# Reading a nanobody interface on a DUF3047 protein

The binder covered a largely hydrophobic surface of a DUF3047 domain-containing protein from Burkholderiales: a helix, a patch of strands and the more polar loops around them. It was a nanobody that made most of its contacts through its CDR3 loop.

Target sequence: MKFINSHSSITALLVLMAATPLSSNAFASPGEGPIWVGRFDRGLAPWQEVRLSTKLQPNTFTVREWDGVAALEVQSSASMSLLARPVMVDLARTPVLCWRWRVDAPLKSADLTQRSGDDYAARLYVSLALPDAEKSLGLRTQLRIARSIWGASVPDAAINYVWDNRQPVGTERPNAYTDRTTMVVLRSGAADAGGWVQERRDVGRDIVRLYGASATPVQLAITADTENTGETARAGFADLHWVTEQAACEKR

Starting nanobody: QVQLVESGGGSVQPGGSLRLSCVVSGYLSYGYYIGWFRQVPGKGLEWVSGINPETGRTYYADSVKGRFTISQDNAKNTVYLQMNSLKPEDTAMYYCAAFYTNPFLVIQDFYWGKGTQVTVSS

Backbone model:
Amino acid sequence: MKFINSHSSITALLVLMAATPLSSNAFASPGEGPIWVGRFDRGLAPWQEVRLSTKLQPNTFTVREWDGVAALEVQSSASMSLLARPVMVDLARTPVLCWRWRVDAPLKSADLTQRSGDDYAARLYVSLALPDAEKSLGLRTQLRIARSIWGASVPDAAINYVWDNRQPVGTERPNAYTDRTTMVVLRSGAADAGGWVQERRDVGRDIVRLYGASATPVQLAITADTENTGETARAGFADLHWVTEQAACEKR
Amino acid sequence: QVQLVESGGGSVQPGGSLRLSCVVSGYLSYGYYIGWFRQVPGKGLEWVSGINPETGRTYYADSVKGRFTISQDNAKNTVYLQMNSLKPEDTAMYYCAAFYTNPFLVIQDFYWGKGTQVTVSS
């Protein structure tokens, strides 16, 4: 019987043995199906709401069927809160994040270059951990304080994939509040609004390019935000899952 | 425009108590915290305690939990640090600060007071 374990398959002296102990939960072996992180057909767990301040009005999050899609609806009205979940993903195996999103319309007054315009019709956070060697003493000190306030989930860095109103698709720049978050515009304006759009993004490649090969995702968060401009927005999110570089996104 | 003025430092024997005050003036928007930091000469700044002025929720470094209590009096725009069971290791310059944070950002936008000295020795 074949011994399934990841292997010092590289060692010249090895007699061939292969066995991998099975994990009983969150990890699939290579070649299995996708790793689902946001189905929304079974409620919100493990997603939890995160508020940035008690003085900000929170968004309204509703699980619903929307044009045949089990989805999370976000309604934002001069408001901001997020749904977040921890993730553990092996980017060497499944670097590609698939999801569907939709917006009714882009925001009108948003401007990602300004703090006062830092609002988005739809926004997906990929929060990252970095090795300590890549963090200055000052940054590590600031993180320790933030974590004493908010807990261990405060990220070292993040990538935000956004549906913007005016910047061209492919725009990348620091967030207006912090250079530790890179904004990446995947959709912009009204051209694709009003229906479900499938995204297939090699997040592993983006992470390596922007933060280095040792950076790892630790959290996803999803939102629409309008607290800076005072606008309204309605967005949907569905079918978040990780796939191999060669695999297509699953359709549900 | 934000100013922070500390007072209440001084000398005390081990086991003694002091109460620091921080008067905060100027406007702070959502997401700002008021807190205490300390610096021993030749060492970096150490986080001590913080308070969310919106909710009154308090935060403490492990080294001071159970001994120090942060509180506020909104009518006086003042934040207090009650320091009990003081140890020689608590000897430092104590700074009041205002700073911005949320669950997705590192701390930034610091406003600092000038500090008040606390000395714990026999």

All structures and binding effects here were computed, not measured. Numbering runs sequentially along each chain, without an antibody scheme. Each candidate carried substitutions in the binder and was compared with the baseline, the best design up to that point.

## 1. N102→Q, Q108→R and F110→R

Binder N102 lay against target L52, Q108 hydrogen-bonded to the backbone of target Y177, and F110 grazed target Q142. Incorporating these substitutions was predicted to reduce affinity sharply. No reliable pose emerged, so the cause is uncertain, though the added positive charge may have suited the neighborhood of target R115 poorly.

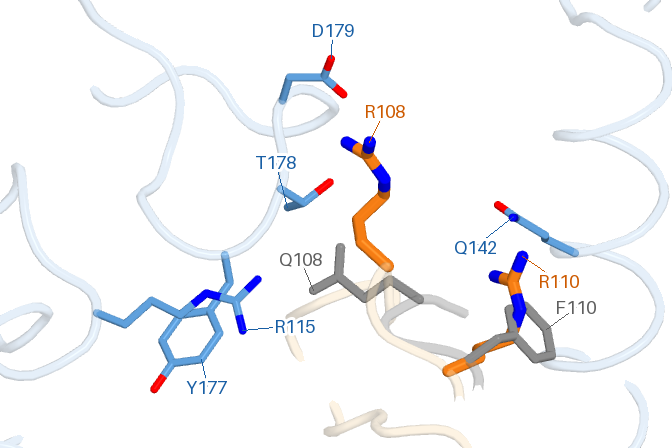
Q108→R and F110→R near target R115, Q142 and Y177, overlaid on the earlier pose, with old side chains gray, new ones orange and target residues blue. Here and below, any dashes link polar atoms that lie close in one sampled model; only those that persist from model to model count as bonds in the text.

## 2. Y59→M, N102→R and F104→Q

Y59 rested on target I149, N102 on target L52, and F104 among target V50, L52, L82, Y125 and A221. This candidate's predicted affinity was far lower than the baseline's. It could not be placed with confidence, but a polar glutamine was plausibly a poor match for that hydrophobic pocket.

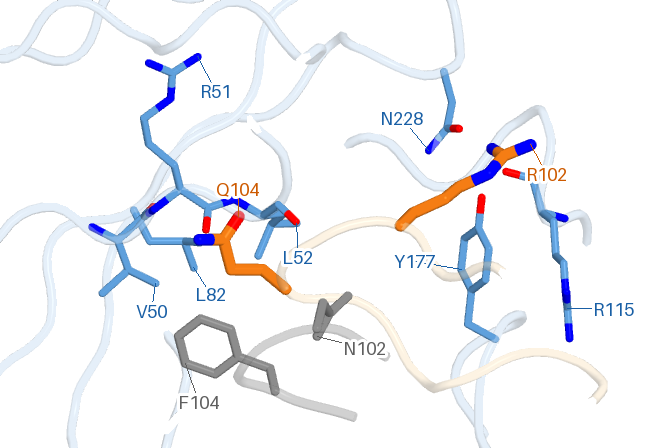
F104→Q and N102→R near target V50, L52 and L82, overlaid on the earlier pose.

## 3. Y30→L, T101→S and V106→A

Y30 touched target S53 and L56, T101 packed against and hydrogen-bonded to target W150, and V106 met target L139, Q142, L143 and R180. With these substitutions, the modelled hold loosened. The pose shifted and L30 met target K55. S101 kept the hydrogen bond without the packing, while A106 retained only target R180, suggesting that the smaller side chains covered the helix too thinly.

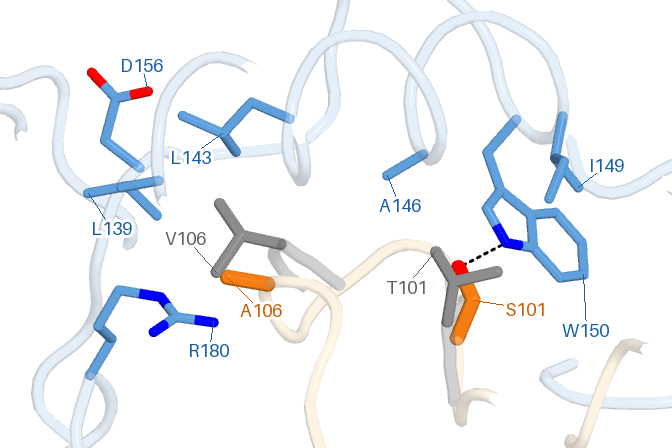
V106→A and T101→S near target L139, L143 and W150, with the old binder overlaid on the new pose.

## 4. N102→L, L105→M and I107→T

N102 contacted target L52, L105 target T178, and I107 the target helix at Q142, I145 and A146. These substitutions were expected to reduce affinity. L102 kept its partner and M105 added target N175 and T181, but T107 only brushed the surface, and binder F104 and Q108 lost contacts. Polar threonine probably suited the helix less well.

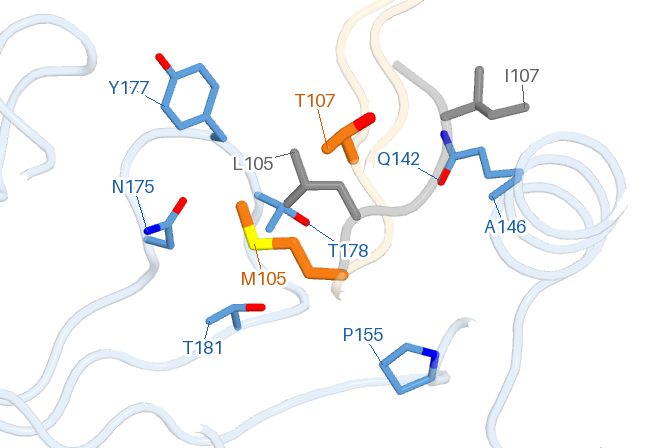
L105→M and I107→T near target Q142, A146, N175 and T178.

## 5. F104→L, L105→G and I107→V

F104 occupied the pocket, L105 leaned on target T178, and I107 lay along the helix. Predicted affinity was about the same as the baseline's, and the starting design stayed. L104 still reached target L52, L82 and Y125, G105 made little contact, and V107 kept isoleucine's partners. A new backbone hydrogen bond from binder N102 to target W150 may have offset the lost packing.

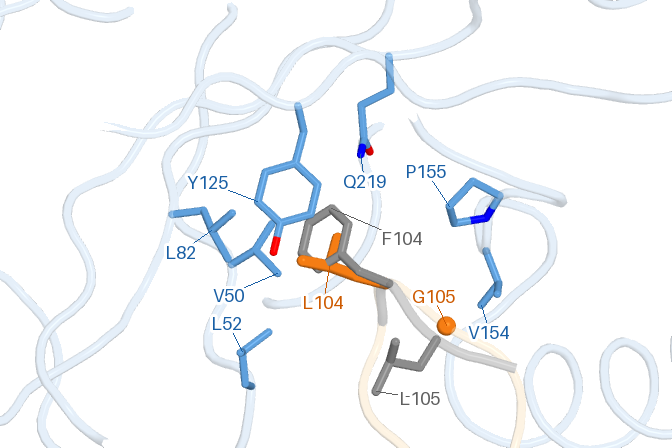
F104→L and L105→G near target L52, L82, Y125 and V154.

## 6. Y59→F, F99→L and T101→V

Y59 touched target I149, F99 covered target I145 and I149, and T101 bonded to target W150. The computed hold loosened greatly. F59 and V101 both packed on the helix, but valine lacked the hydroxyl for the W150 bond, and L99 scarcely reached target I145. Binder I107 also left target I145 and A146, so the added hydrophobic contacts apparently could not cover the losses.

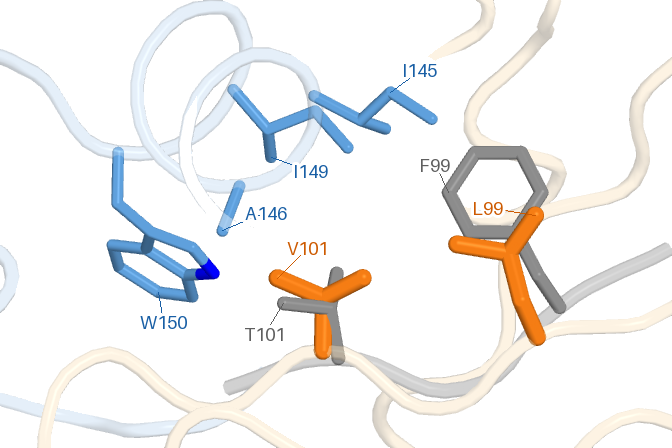
T101→V and F99→L near target I145, I149 and W150.

## 7. Y30→D, Y59→M and T101→L

Y30 sat against target S53 and L56, Y59 against target I149, and T101 against target W150. Incorporating the substitutions was predicted to reduce affinity steeply. No dependable pose was found. Leucine could not supply threonine's side-chain hydrogen bond, but losing either tyrosine might also have mattered.

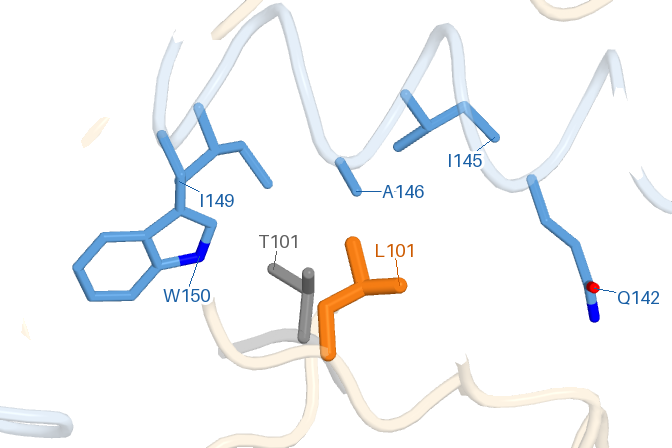
T101→L near target A146, I149 and W150.

## 8. Y59→P, Y100→R and I107→V

Y59 contacted target I149, Y100 had no lasting partner, and I107 met target Q142, I145 and A146. This candidate's predicted affinity was higher, and it became the baseline with all three substitutions. P59 barely reached the helix, V107 preserved its predecessor's contacts, and R100 packed on target Y177. Arginine's long side chain may have helped there despite the like charge of nearby target R115, although no substitution was tested alone.

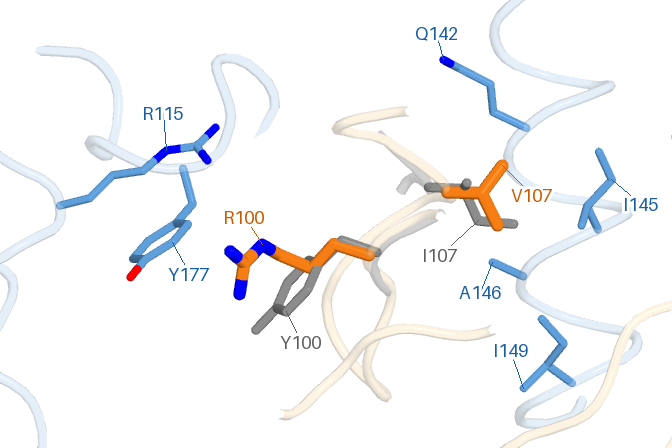
I107→V and Y100→R near target R115, Q142, I145 and Y177.

## 9. R57→S, F104→I and V106→P

R57 hydrogen-bonded to the backbone of target I149, F104 filled the pocket, and V106 touched target Q142 and L143. The modelled hold became much looser. The pose shifted, S57 lost contact, and I104 let go of target L52 and Y125. P106 moved to target P155, A157, A158 and R180, while binder V107 left target I145 and A146. A poorer pocket fit may have pulled CDR3 off the helix.

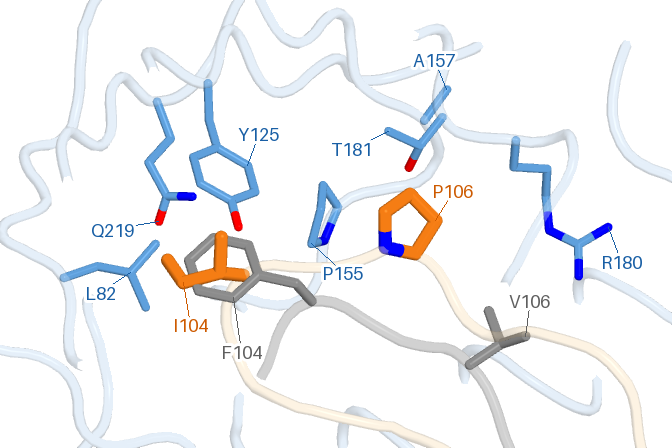
F104→I and V106→P near target L82, P155, R180 and Q219.

## 10. E54→D, N102→H and V107→I

E54 hydrogen-bonded to target S53 and T54, N102 touched target L52 and made a backbone bond to W150, and V107 lay on the helix. These substitutions were expected to reduce affinity greatly. In a shifted pose, D54 kept only target S53, probably because aspartate has a shorter reach. H102 bonded to target L52's backbone instead of W150, and I107 traded target I145 for L143.

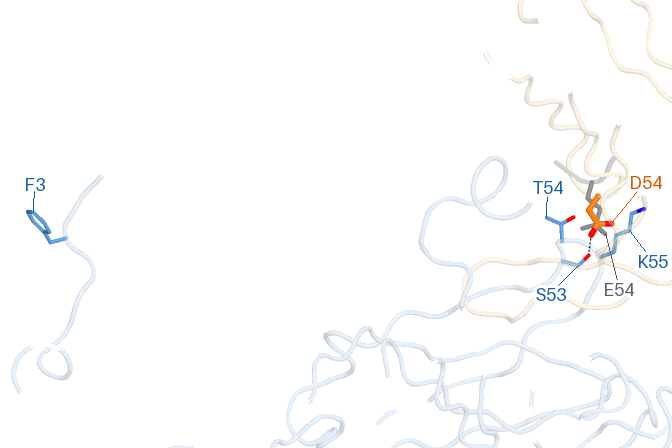
E54→D near target S53, T54 and K55.

## 11. G56→A, F104→V and V107→S

G56 had no steady contact, F104 sat in the pocket, and V107 packed on the helix. Predicted affinity fell far below the baseline's. A56 remained uninvolved, V104 lost target P155 and A221, and S107 left the helix to bond with target Y177's backbone. New hydrogen bonds seemingly did not compensate for thinner hydrophobic packing.

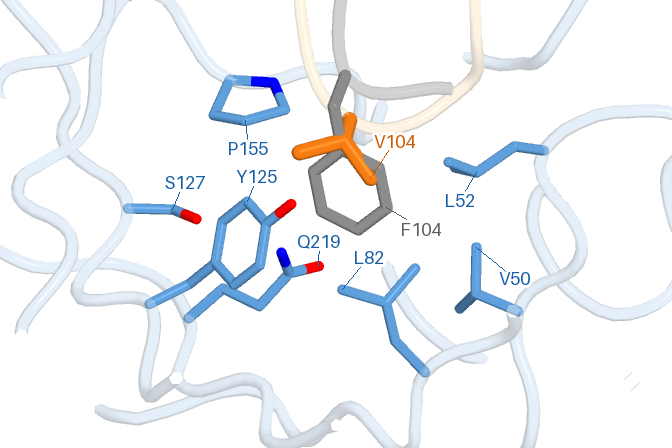
F104→V near target L52, L82, Y125 and P155.

## 12. Y33→H, P103→T and F104→L

Y33 touched target I149, P103 spanned target V50, L52 and W150, and F104 occupied the adjacent pocket. With these substitutions, the computed hold loosened. H33 reached target I149 and W150, but T103 kept only W150, and L104 lost target A221. Since L104 had been tolerated in candidate 5, losing proline's packing and rigidity was a plausible cause.

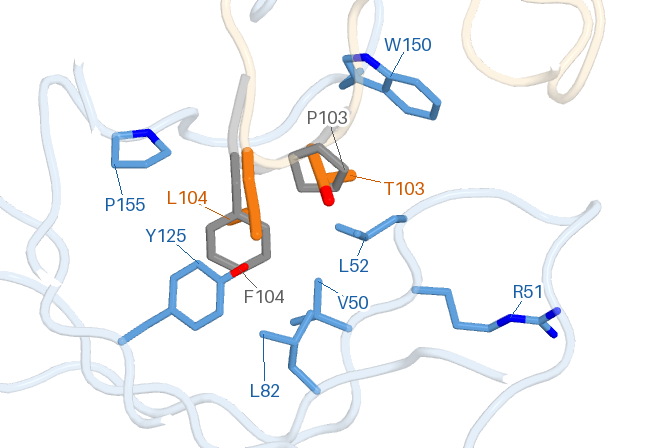
F104→L and P103→T near target V50, L52, L82 and W150.

## 13. N52→V, R57→W and L105→H

Binder N52 skimmed target W150, R57 bonded to target I149's backbone, and L105 rested on target T178. Incorporating the substitutions was predicted to reduce affinity severely. V52 and W57 both packed on target I149, though the backbone bond disappeared. H105 turned to target L52 and hydrogen-bonded to Y125, perhaps dragging the loop along, as binder V106 and V107 lost helix contacts.

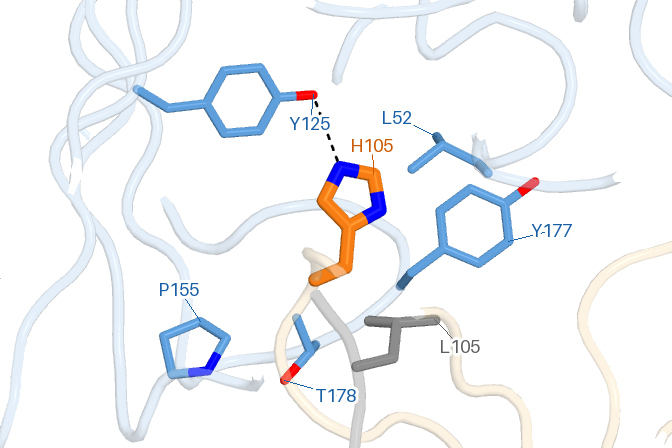
L105→H near target L52, Y125 and T178.

## 14. T58→A, P59→Y and V106→P

T58 had no stable partner, P59 grazed target S148 and I149, and V106 touched target Q142 and L143. Predicted affinity was higher, and this candidate became the baseline. A58 made no steady contact, while the restored Y59 packed on target I149. P106 added target L139, and binder V107 gained a backbone-to-backbone hydrogen bond with target Q142. Proline may have steadied the loop, but its different placement in candidate 9 suggests that this depended on the surrounding residues.

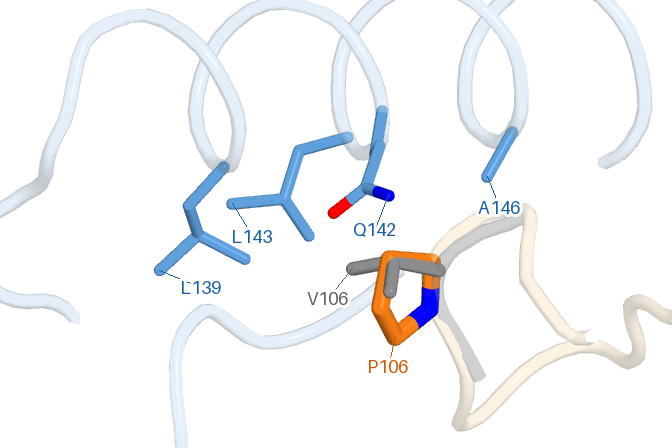
V106→P near target L139, Q142, L143 and A146.

## 15. Y30→G, Y33→F and N102→Q

Y30 contacted target S53 and L56, Y33 target I149 and W150, and N102 target L52 and W150. The modelled hold loosened considerably. The pose shifted, G30 made only glancing contact, and F33 and Q102 both lost target W150. Binder E54 also lost its bond to target S53, suggesting a weakened grip on that loop.

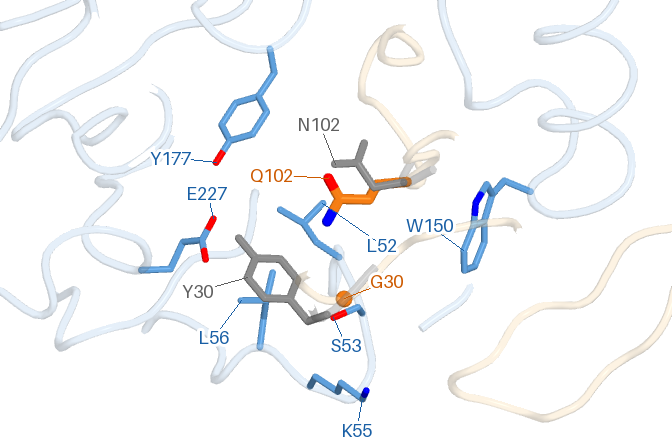
Y30→G and N102→Q near target L52, S53, L56 and W150.

## What the target wants from a binder

Candidate 14 was the best overall, with a confidently modelled interface and far better predicted binding than the start. It carried T58→A, Y100→R, V106→P and I107→V.

Final nanobody: QVQLVESGGGSVQPGGSLRLSCVVSGYLSYGYYIGWFRQVPGKGLEWVSGINPETGRAYYADSVKGRFTISQDNAKNTVYLQMNSLKPEDTAMYYCAAFRTNPFLPVQDFYWGKGTQVTVSS

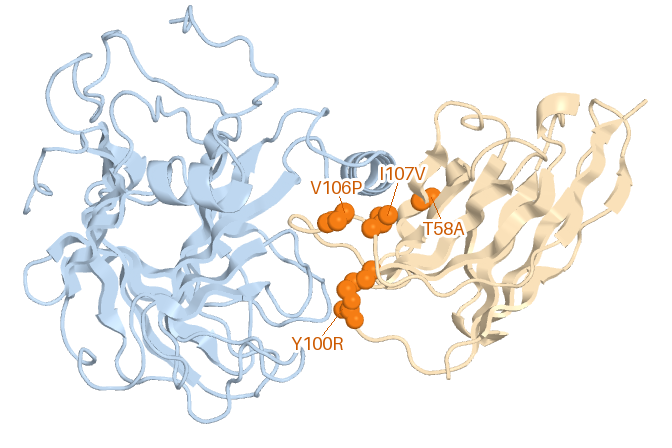
The final complex, with the target pale blue, the binder pale orange and side chains differing from the start as orange spheres.

The predictions favored hydrophobic packing on two target surfaces. For the patch around V50, L52, L82 and Y125, they favored binder P103 and a large nonpolar side chain at 104, preferably phenylalanine. For the helix from L139 to W150, they favored compact nonpolar residues at binder 106 and 107, best as proline and valine, alongside aromatic Y33, Y59 and F99. Framework F37 and W47 also covered this helix but were never varied.

Around that core, the favored design used polar groups of suitable reach: binder E54 to target S53 and T54, T101 and the N102 backbone to target W150, Q108 to target Y177's backbone, and D109 in a salt bridge with target R115. It also placed binder Y30 on target S53 and L56, and R100 on target Y177.

The predictions disfavored candidates with polar or β-branched residues at binder 104, polar residues at 107, or replacements for Y30, T101 or N102. Because substitutions always came in groups, these preferences remain inferences, but new contacts generally failed to help when CDR3 lost its seat on the helix.